# Reading a Designed Interface: A Minibinder Against a DUF1330 Domain Protein

The target is a DUF1330 domain-containing protein from Gammaproteobacteria.

Target sequence: MGQITVKDYPEYIDKYGMPVASLVTKYGGEFLVASRSAEELEGEWYGNWTVVVRFPSKDAALAFYNSTEYAPLLDARTNKLSNGGNLVIVEGLHHMLYPNK

Starting minibinder sequence: SSAEEFERLLRELRRVVRGDEEARRLGRFIATTMIELFLGDDDPEEVLRLFRKYIREVREEVRRRQ

Computed backbone of the complex, before any changes:
Amino acid sequence: MGQITVKDYPEYIDKYGMPVASLVTKYGGEFLVASRSAEELEGEWYGNWTVVVRFPSKDAALAFYNSTEYAPLLDARTNKLSNGGNLVIVEGLHHMLYPNK
Amino acid sequence: SSAEEFERLLRELRRVVRGDEEARRLGRFIATTMIELFLGDDDPEEVLRLFRKYIREVREEVRRRQ
């Protein structure tokens, strides 16, 4: 699960979002949420882009995150394409929920 | 119109991913994000350019697996 402050959406999707989506699929992942429309109900929600990715296991999510292929994409997201964000891995009840952005 | 072209690209994407479960998952991500951009404040011609690019990329990926 992730919340990101995206600078320029077309550039972010082109340089990060799409390459990551392709890579996530190769690690058995599936996007459940990719949206600019998170609605704040309580507390503070930071960012303008919300993602939820389900992987078949925590190990698969970590393998993706630590992959050589993801490393340059992670660098691009954190250093150029966004103004911050949070990523977490949580264990689901019957599915693993692993944000990757 | 850009809206007519956008709808054409959606139909083309659906055809390209038919019969390939991995491609259908990627196609849902593409469709979702392109719709979000098209309905937003972004330049519609830039959105169409990206959408065409991604359809081409998925088509090549599907062919490579066959």

Every structure and every outcome below is computed by a prediction model; none has been tested at the bench.

## 1. I30P

The first candidate carries one mutation, I30P, in the binder's helix 2. It is inferior by the score, and the starting design remains the current lead. The model does not place either version reliably on the target, so there are no contacts to compare. A likely reason lies in the binder itself: proline lacks the backbone N–H that helices use for hydrogen bonding, so it probably disturbs helix 2.

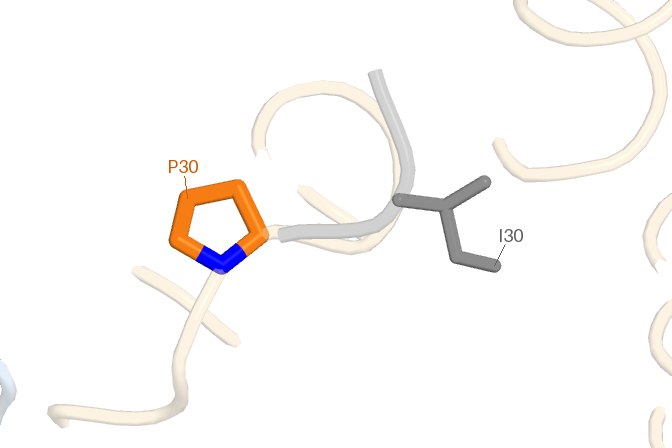
I30P, with the old binder laid onto the new pose; the old side chain is gray and the new one orange, and no target residue (blue elsewhere) is close enough to be drawn. These views use one predicted model apiece and draw its polar contacts as dashes; the text goes by what most predictions agree on, which may be fewer bonds.

## 2. I30W and Y54R

Two mutations come together here: I30W in helix 2 and Y54R in helix 3. The pair is predicted to be deleterious, and the current lead does not change. Again neither the old nor the new binder has a trustworthy placement. The contacts therefore cannot explain the result, nor can it be assigned to the large tryptophan or to the charged arginine.

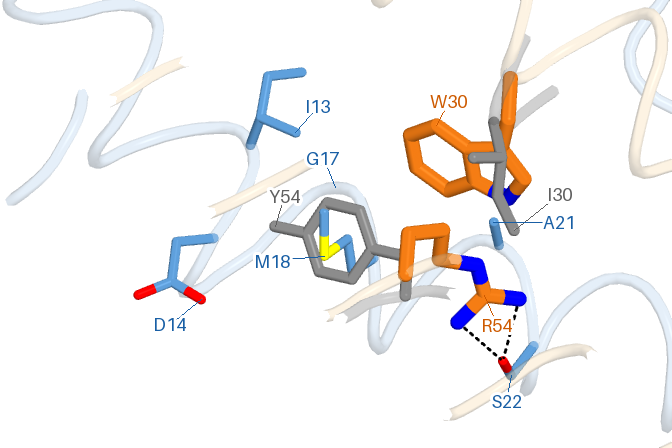
I30W and Y54R, with target residues I13, D14, G17, M18, A21 and S22.

## 3. E22Q and F29Y

This candidate changes two helix 2 residues, E22Q and F29Y. Computed binding goes up, and the double mutant becomes the current lead. The binder now has a confident placement. Q22 hydrogen-bonds to the target's T25 and packs against it. Y29 packs against the target's G17, M18, A21, F31 and A34, while its side chain hydrogen-bonds to the backbone of G17. Phenylalanine has no hydroxyl with which to make that bond, which may be part of the gain, but the two mutations are not separated. Both Q22 and Y29 are carried forward.

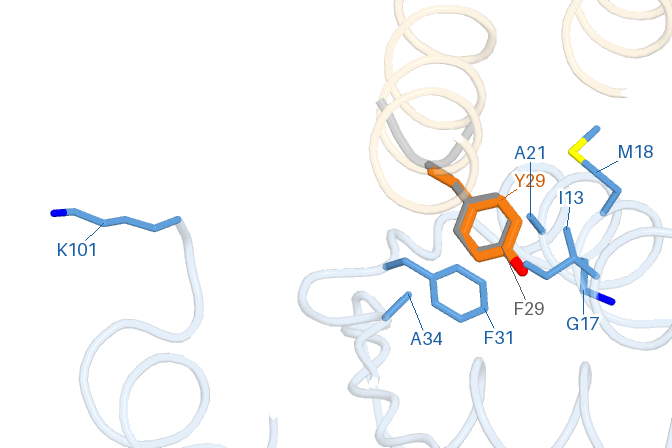
F29Y, with target residues I13, G17, M18, A21, F31, A34 and K101.

## 4. M34I and K53Y

The next candidate combines M34I in helix 2 with K53Y in helix 3. By the score it is far inferior, and the current lead stays. In the lead, M34 makes only slight contact with the target's I13, whereas K53 forms a salt bridge with the target's D14. The candidate has no dependable pose. Tyrosine cannot replace lysine's positive charge opposite D14, a plausible contributor to the large drop, though M34I may share the blame.

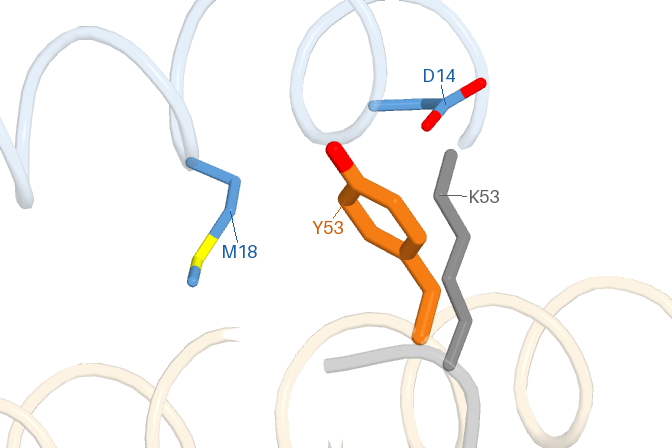
K53Y, with target residues D14 and M18.

## 5. A23G

A23G, in helix 2, is predicted to be neutral, so the current lead keeps its alanine. Neither A23 nor G23 makes a lasting contact with the target. The one recorded change is next door, where Q22 loses its hydrogen bond to the target's T25. Since the outcome barely moves, that bond may matter little by itself.

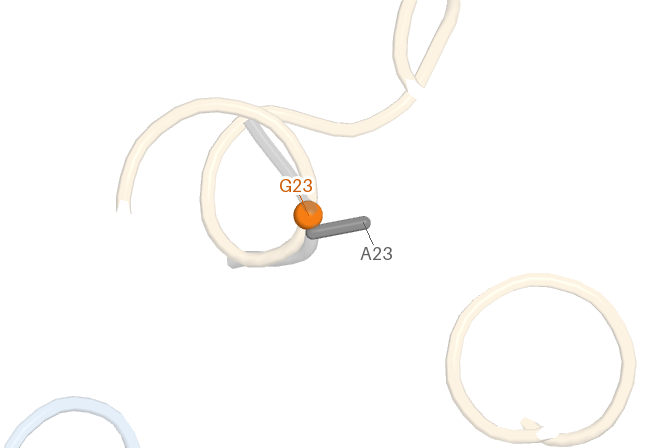
A23G, with no target residue close enough to be drawn.

## 6. L26W and L37V

Two helix 2 leucines change at once, L26W and L37V. Computed binding goes down by a large margin, and the current lead is kept. Before the change, L26 packs against the target's M18, A21 and S22, and L37 against its Y9, P10 and I13. Afterward the model finds no reliable placement. One side chain grows and the other shrinks, so a poorer fit is a reasonable inference, but which mutation does more harm is unknown.

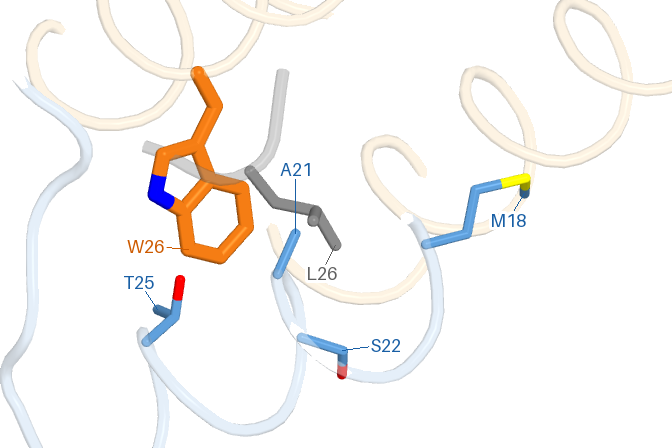
L26W, with target residues M18, A21, S22 and T25.

## 7. Y54V

For Y54V, in helix 3, the prediction is neutral, and Y54 stays in the current lead. The tyrosine packs against the target's D14 and M18 and hydrogen-bonds to D14; the valine keeps only the M18 packing. Other contacts shift as well. L50 now packs against the target's I13 and E61 hydrogen-bonds to its S22, while Q22, Y29 and L37 each lose a contact. These gains and losses may roughly cancel.

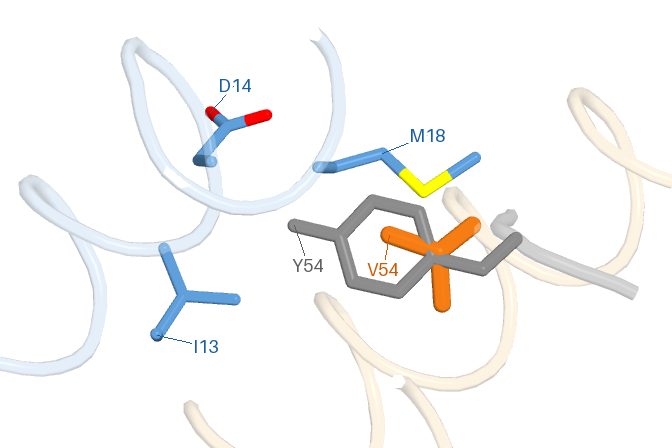
Y54V, with target residues I13, D14 and M18.

## 8. R25N and L26M

Neighboring residues in helix 2 change together in this candidate, R25N and L26M. The result is inferior by the score, and the current lead stands. R25 originally forms a salt bridge with the target's E30, packs against it, and hydrogen-bonds through its side chain to the backbone of the target's G28. L26 packs against M18, A21 and S22. The new pose is not reliable. Asparagine is uncharged and cannot make the salt bridge, which may contribute, but L26M is not ruled out.

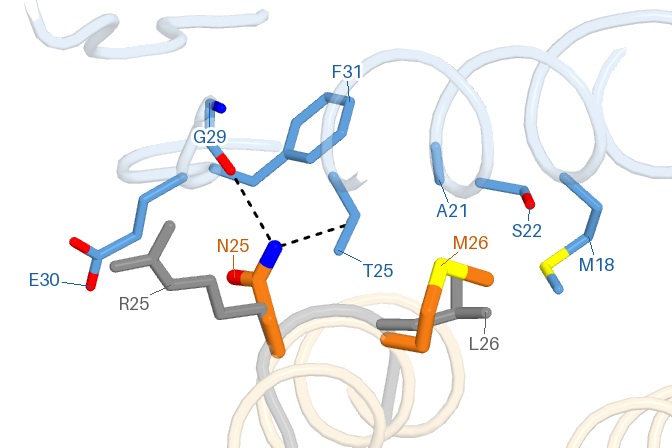
R25N and L26M, with target residues M18, A21, S22, T25, G29, E30 and F31.

## 9. R25E

Now position 25 is tested alone, with R25E. This single mutation is predicted to be deleterious, so arginine stays. The lead's R25 pairs with the target's negatively charged E30, and a glutamate there reverses the sign. Repulsion between like charges is the likely reason, although the candidate's own pose is too uncertain to show it.

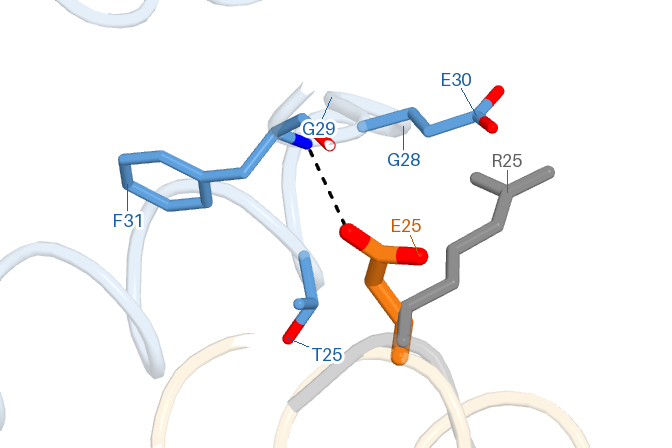
R25E, with target residues T25, G28, G29, E30 and F31.

## 10. L37F

L37F, in helix 2, lowers computed binding, and the current lead retains L37. The leucine packs against the target's Y9, P10 and I13. No confident pose is available for the phenylalanine, so its contacts are unknown. The larger, rigid ring may simply not fit where the leucine does.

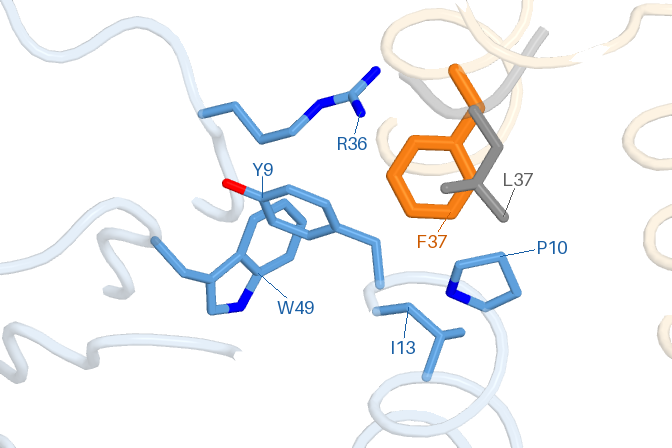
L37F, with target residues Y9, P10, I13, R36 and W49.

## 11. D42Q

The loop mutation D42Q leaves the score about where it was: a neutral prediction, and no change of lead. D42 packs against the target's P10 and forms a salt bridge with its R36. Q42 keeps the packing but, being uncharged, loses the salt bridge. The inference is that this charge pair adds little on its own in this version of the binder.

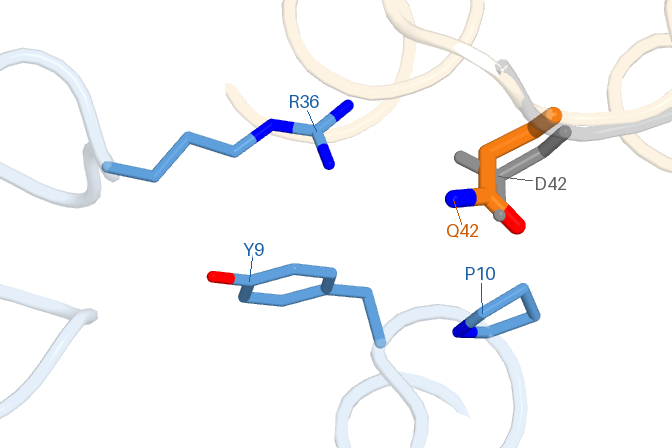
D42Q, with target residues Y9, P10 and R36.

## 12. Y54F

Position 54 in helix 3 returns with Y54F. The candidate is superior by the score and becomes the current lead, now carrying Q22, Y29 and F54. Removing the hydroxyl gives up the hydrogen bond to the target's D14. The ring still packs against D14 and M18, and it adds I13. A less polar ring may suit the hydrophobic I13 and M18 better. Elsewhere, Y29 no longer packs against M18.

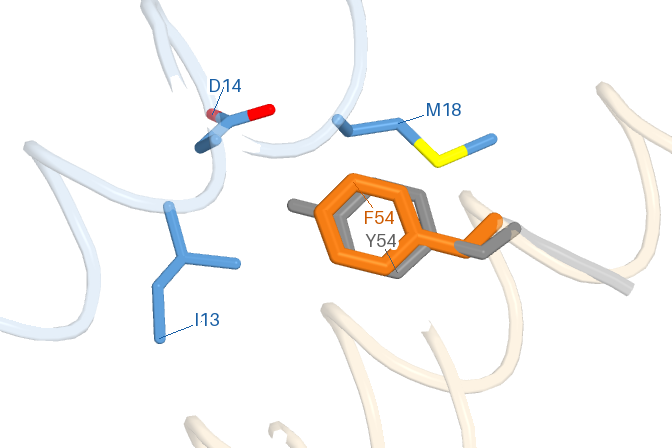
Y54F, with target residues I13, D14 and M18.

## 13. R25L and Y29F

This candidate makes two helix 2 side chains nonpolar, R25L and Y29F. It is predicted to be deleterious, and the current lead holds. L25 still packs against the target's E30 but loses the salt bridge and the hydrogen bond to the backbone of G28. F29 loses the hydrogen bond to the backbone of G17 and the packing on A34. Lost polar contacts are a plausible cause, though the share of each mutation is unresolved. Q22 also loses its contacts with T25.

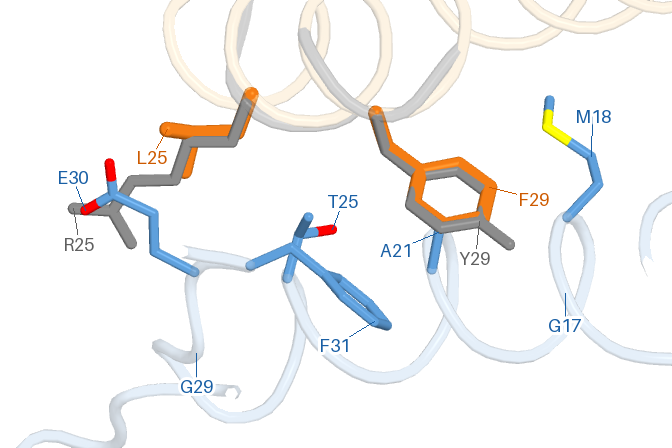
R25L and Y29F, with target residues G17, M18, A21, T25, G29, E30 and F31.

## 14. D42E

In the loop, D42E keeps the acid and lengthens the side chain. Computed binding goes up, so E42 joins the current lead. The listed contacts hardly explain this: E42 packs against the target's P10 and pairs with its R36, just as D42 did. Meanwhile Q22 and Y29 lose hydrogen bonds to T25 and the backbone of G17, and L37 loses its packing on Y9. Perhaps the longer acid reaches R36 more comfortably.

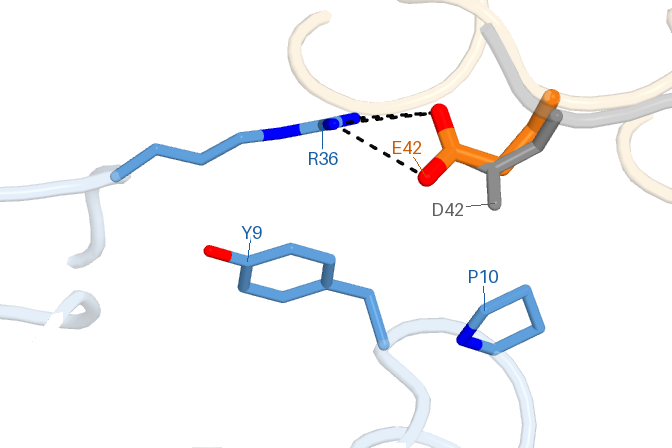
D42E, with target residues Y9, P10 and R36.

## 15. R25E

R25E is tried again, now on the improved lead. It is inferior by the score once more, and R25 remains. This time the pose is confident enough to read. E25 packs against the target's E30 with two negative charges close together, and the binder's R28 loses its salt bridge with E30. Charge repulsion again fits the result.

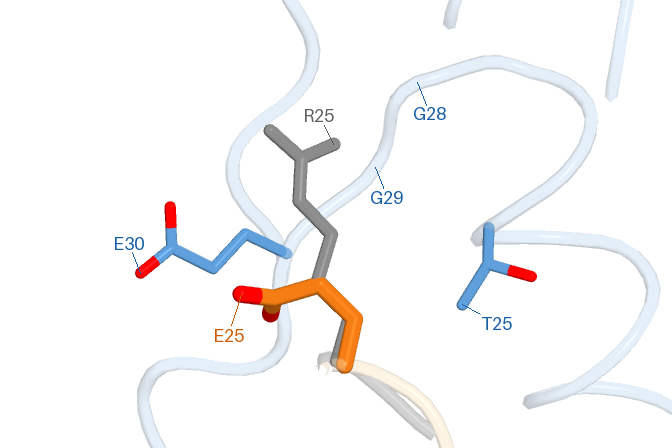
R25E on the newer lead, with target residues T25, G28, G29 and E30.

## 16. Q22R and E42F

A helix 2 mutation, Q22R, is paired with a loop mutation, E42F. The prediction is deleterious, and neither is carried forward. R22 still contacts the target's T25 and also packs against its K26. F42 packs against Y9, P10 and R36 but has no charge to pair with R36, and E36 loses its own salt bridge with that arginine. Weaker charge pairing at R36 may contribute, yet D42Q was neutral, so it is unlikely to be the whole story.

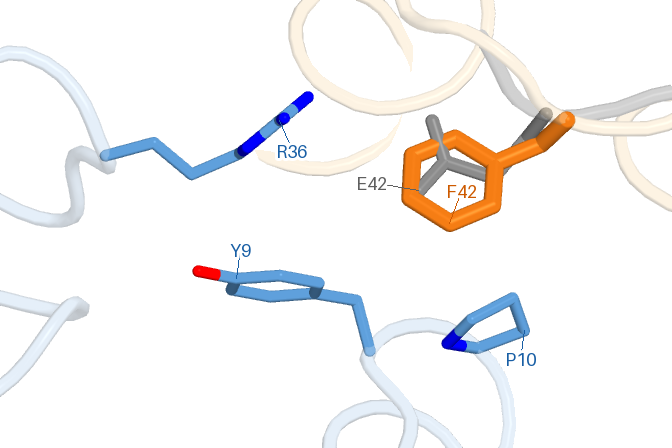
E42F, with target residues Y9, P10 and R36.

## 17. V17A and T32M

Here V17A in helix 1 accompanies T32M in helix 2. The pair is predicted to be beneficial and becomes the current lead. Residue 17 has no steady contact with the target before or after. T32 makes only marginal contact with the target's A34, while M32 packs against its F31, L32 and V33. The longer, nonpolar side chain probably helps on this hydrophobic strand, but V17A could also act through the binder's own fold.

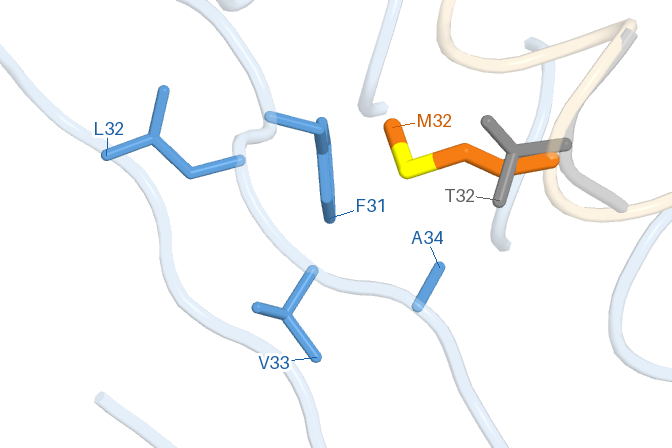
T32M, with target residues F31, L32, V33 and A34.

## 18. L50R

With L50R, in helix 3, computed binding goes down, and the current lead keeps its leucine. The contacts alone would not suggest this: R50 still packs against the target's P10 and D14, and it gains a salt bridge with D14. One possible reason is that the cost of partly burying a charged side chain outweighs the new pairing.

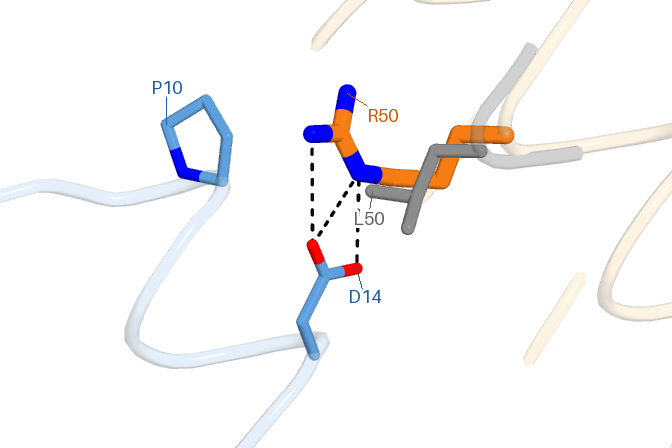
L50R, with target residues P10 and D14.

## 19. E36D and F54N

The candidate joins E36D in helix 2 with F54N in helix 3, and it is inferior by the score. The current lead is unchanged. D36 keeps its salt bridge with the target's R36 but loses its contacts with S35 and W49. N54 keeps M18 and loses I13 and D14. Both new side chains are smaller, which may explain the reduced packing, but the two effects cannot be separated.

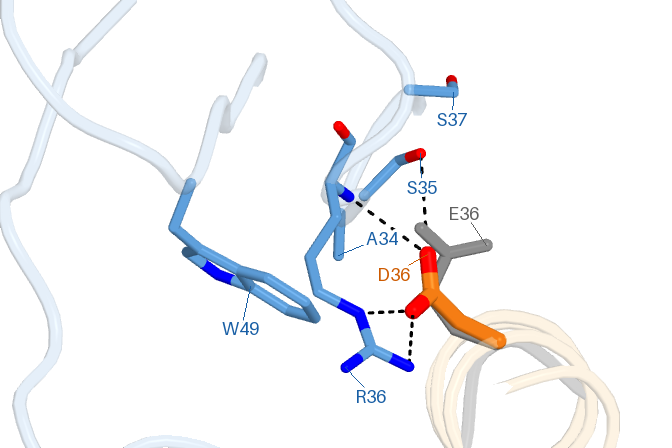
E36D and F54N, with target residues A34, S35, R36, S37 and W49.

## The final design

The overall best is the lead carrying V17A, E22Q, F29Y, T32M, D42E and F54 in place of Y54. It is predicted to be far better than the starting design, with a confident interface.

Final minibinder sequence: SSAEEFERLLRELRRVARGDEQARRLGRYIAMTMIELFLGDEDPEEVLRLFRKFIREVREEVRRRQ

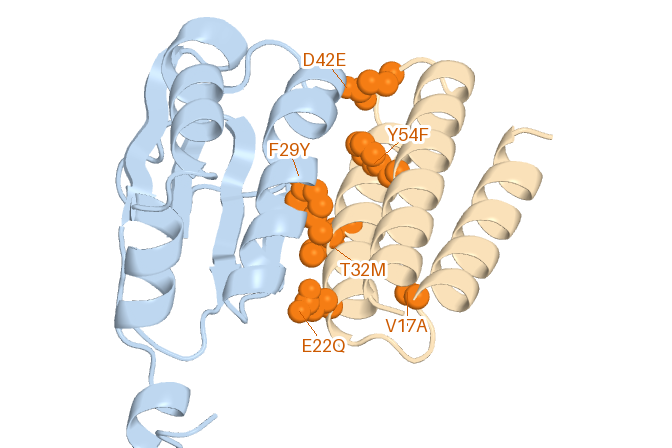
The whole final complex, with the target in pale blue, the binder in pale orange, and the side chains that differ from the start as orange spheres.

## What this target wants from a binder

The predictions favor a binder whose helix 2 carries most of the interface, with helix 3 and the loop between them in support.

Position 25 favors a positive charge facing the target's E30. Glutamate is inferior there in two versions of the binder, and asparagine and leucine also fare badly, though each came with a second mutation. At position 53, lysine suits the target's D14; its replacement by tyrosine was tested only alongside M34I.

Leucine is favored at 37, where phenylalanine alone is deleterious, and at 50, where arginine is deleterious despite a new salt bridge. Leucine also looks suitable at 26, but its replacements were never isolated. Position 54 prefers phenylalanine, against the target's I13, D14 and M18; tyrosine and valine score alike below it. A long nonpolar side chain at 32 looks promising along F31, L32 and V33, with the doubt that V17A came too.

Around the target's R36, glutamate is favored at 42 and seems well placed at 36, although the shorter acid at 36 was tried only with F54N. Tyrosine at 29 and glutamine at 22 belong to a successful pair, so their separate value remains open.

What to avoid, on these predictions, is a negative charge facing E30, a proline within helix 2, and the assumption that one more salt bridge must improve the design.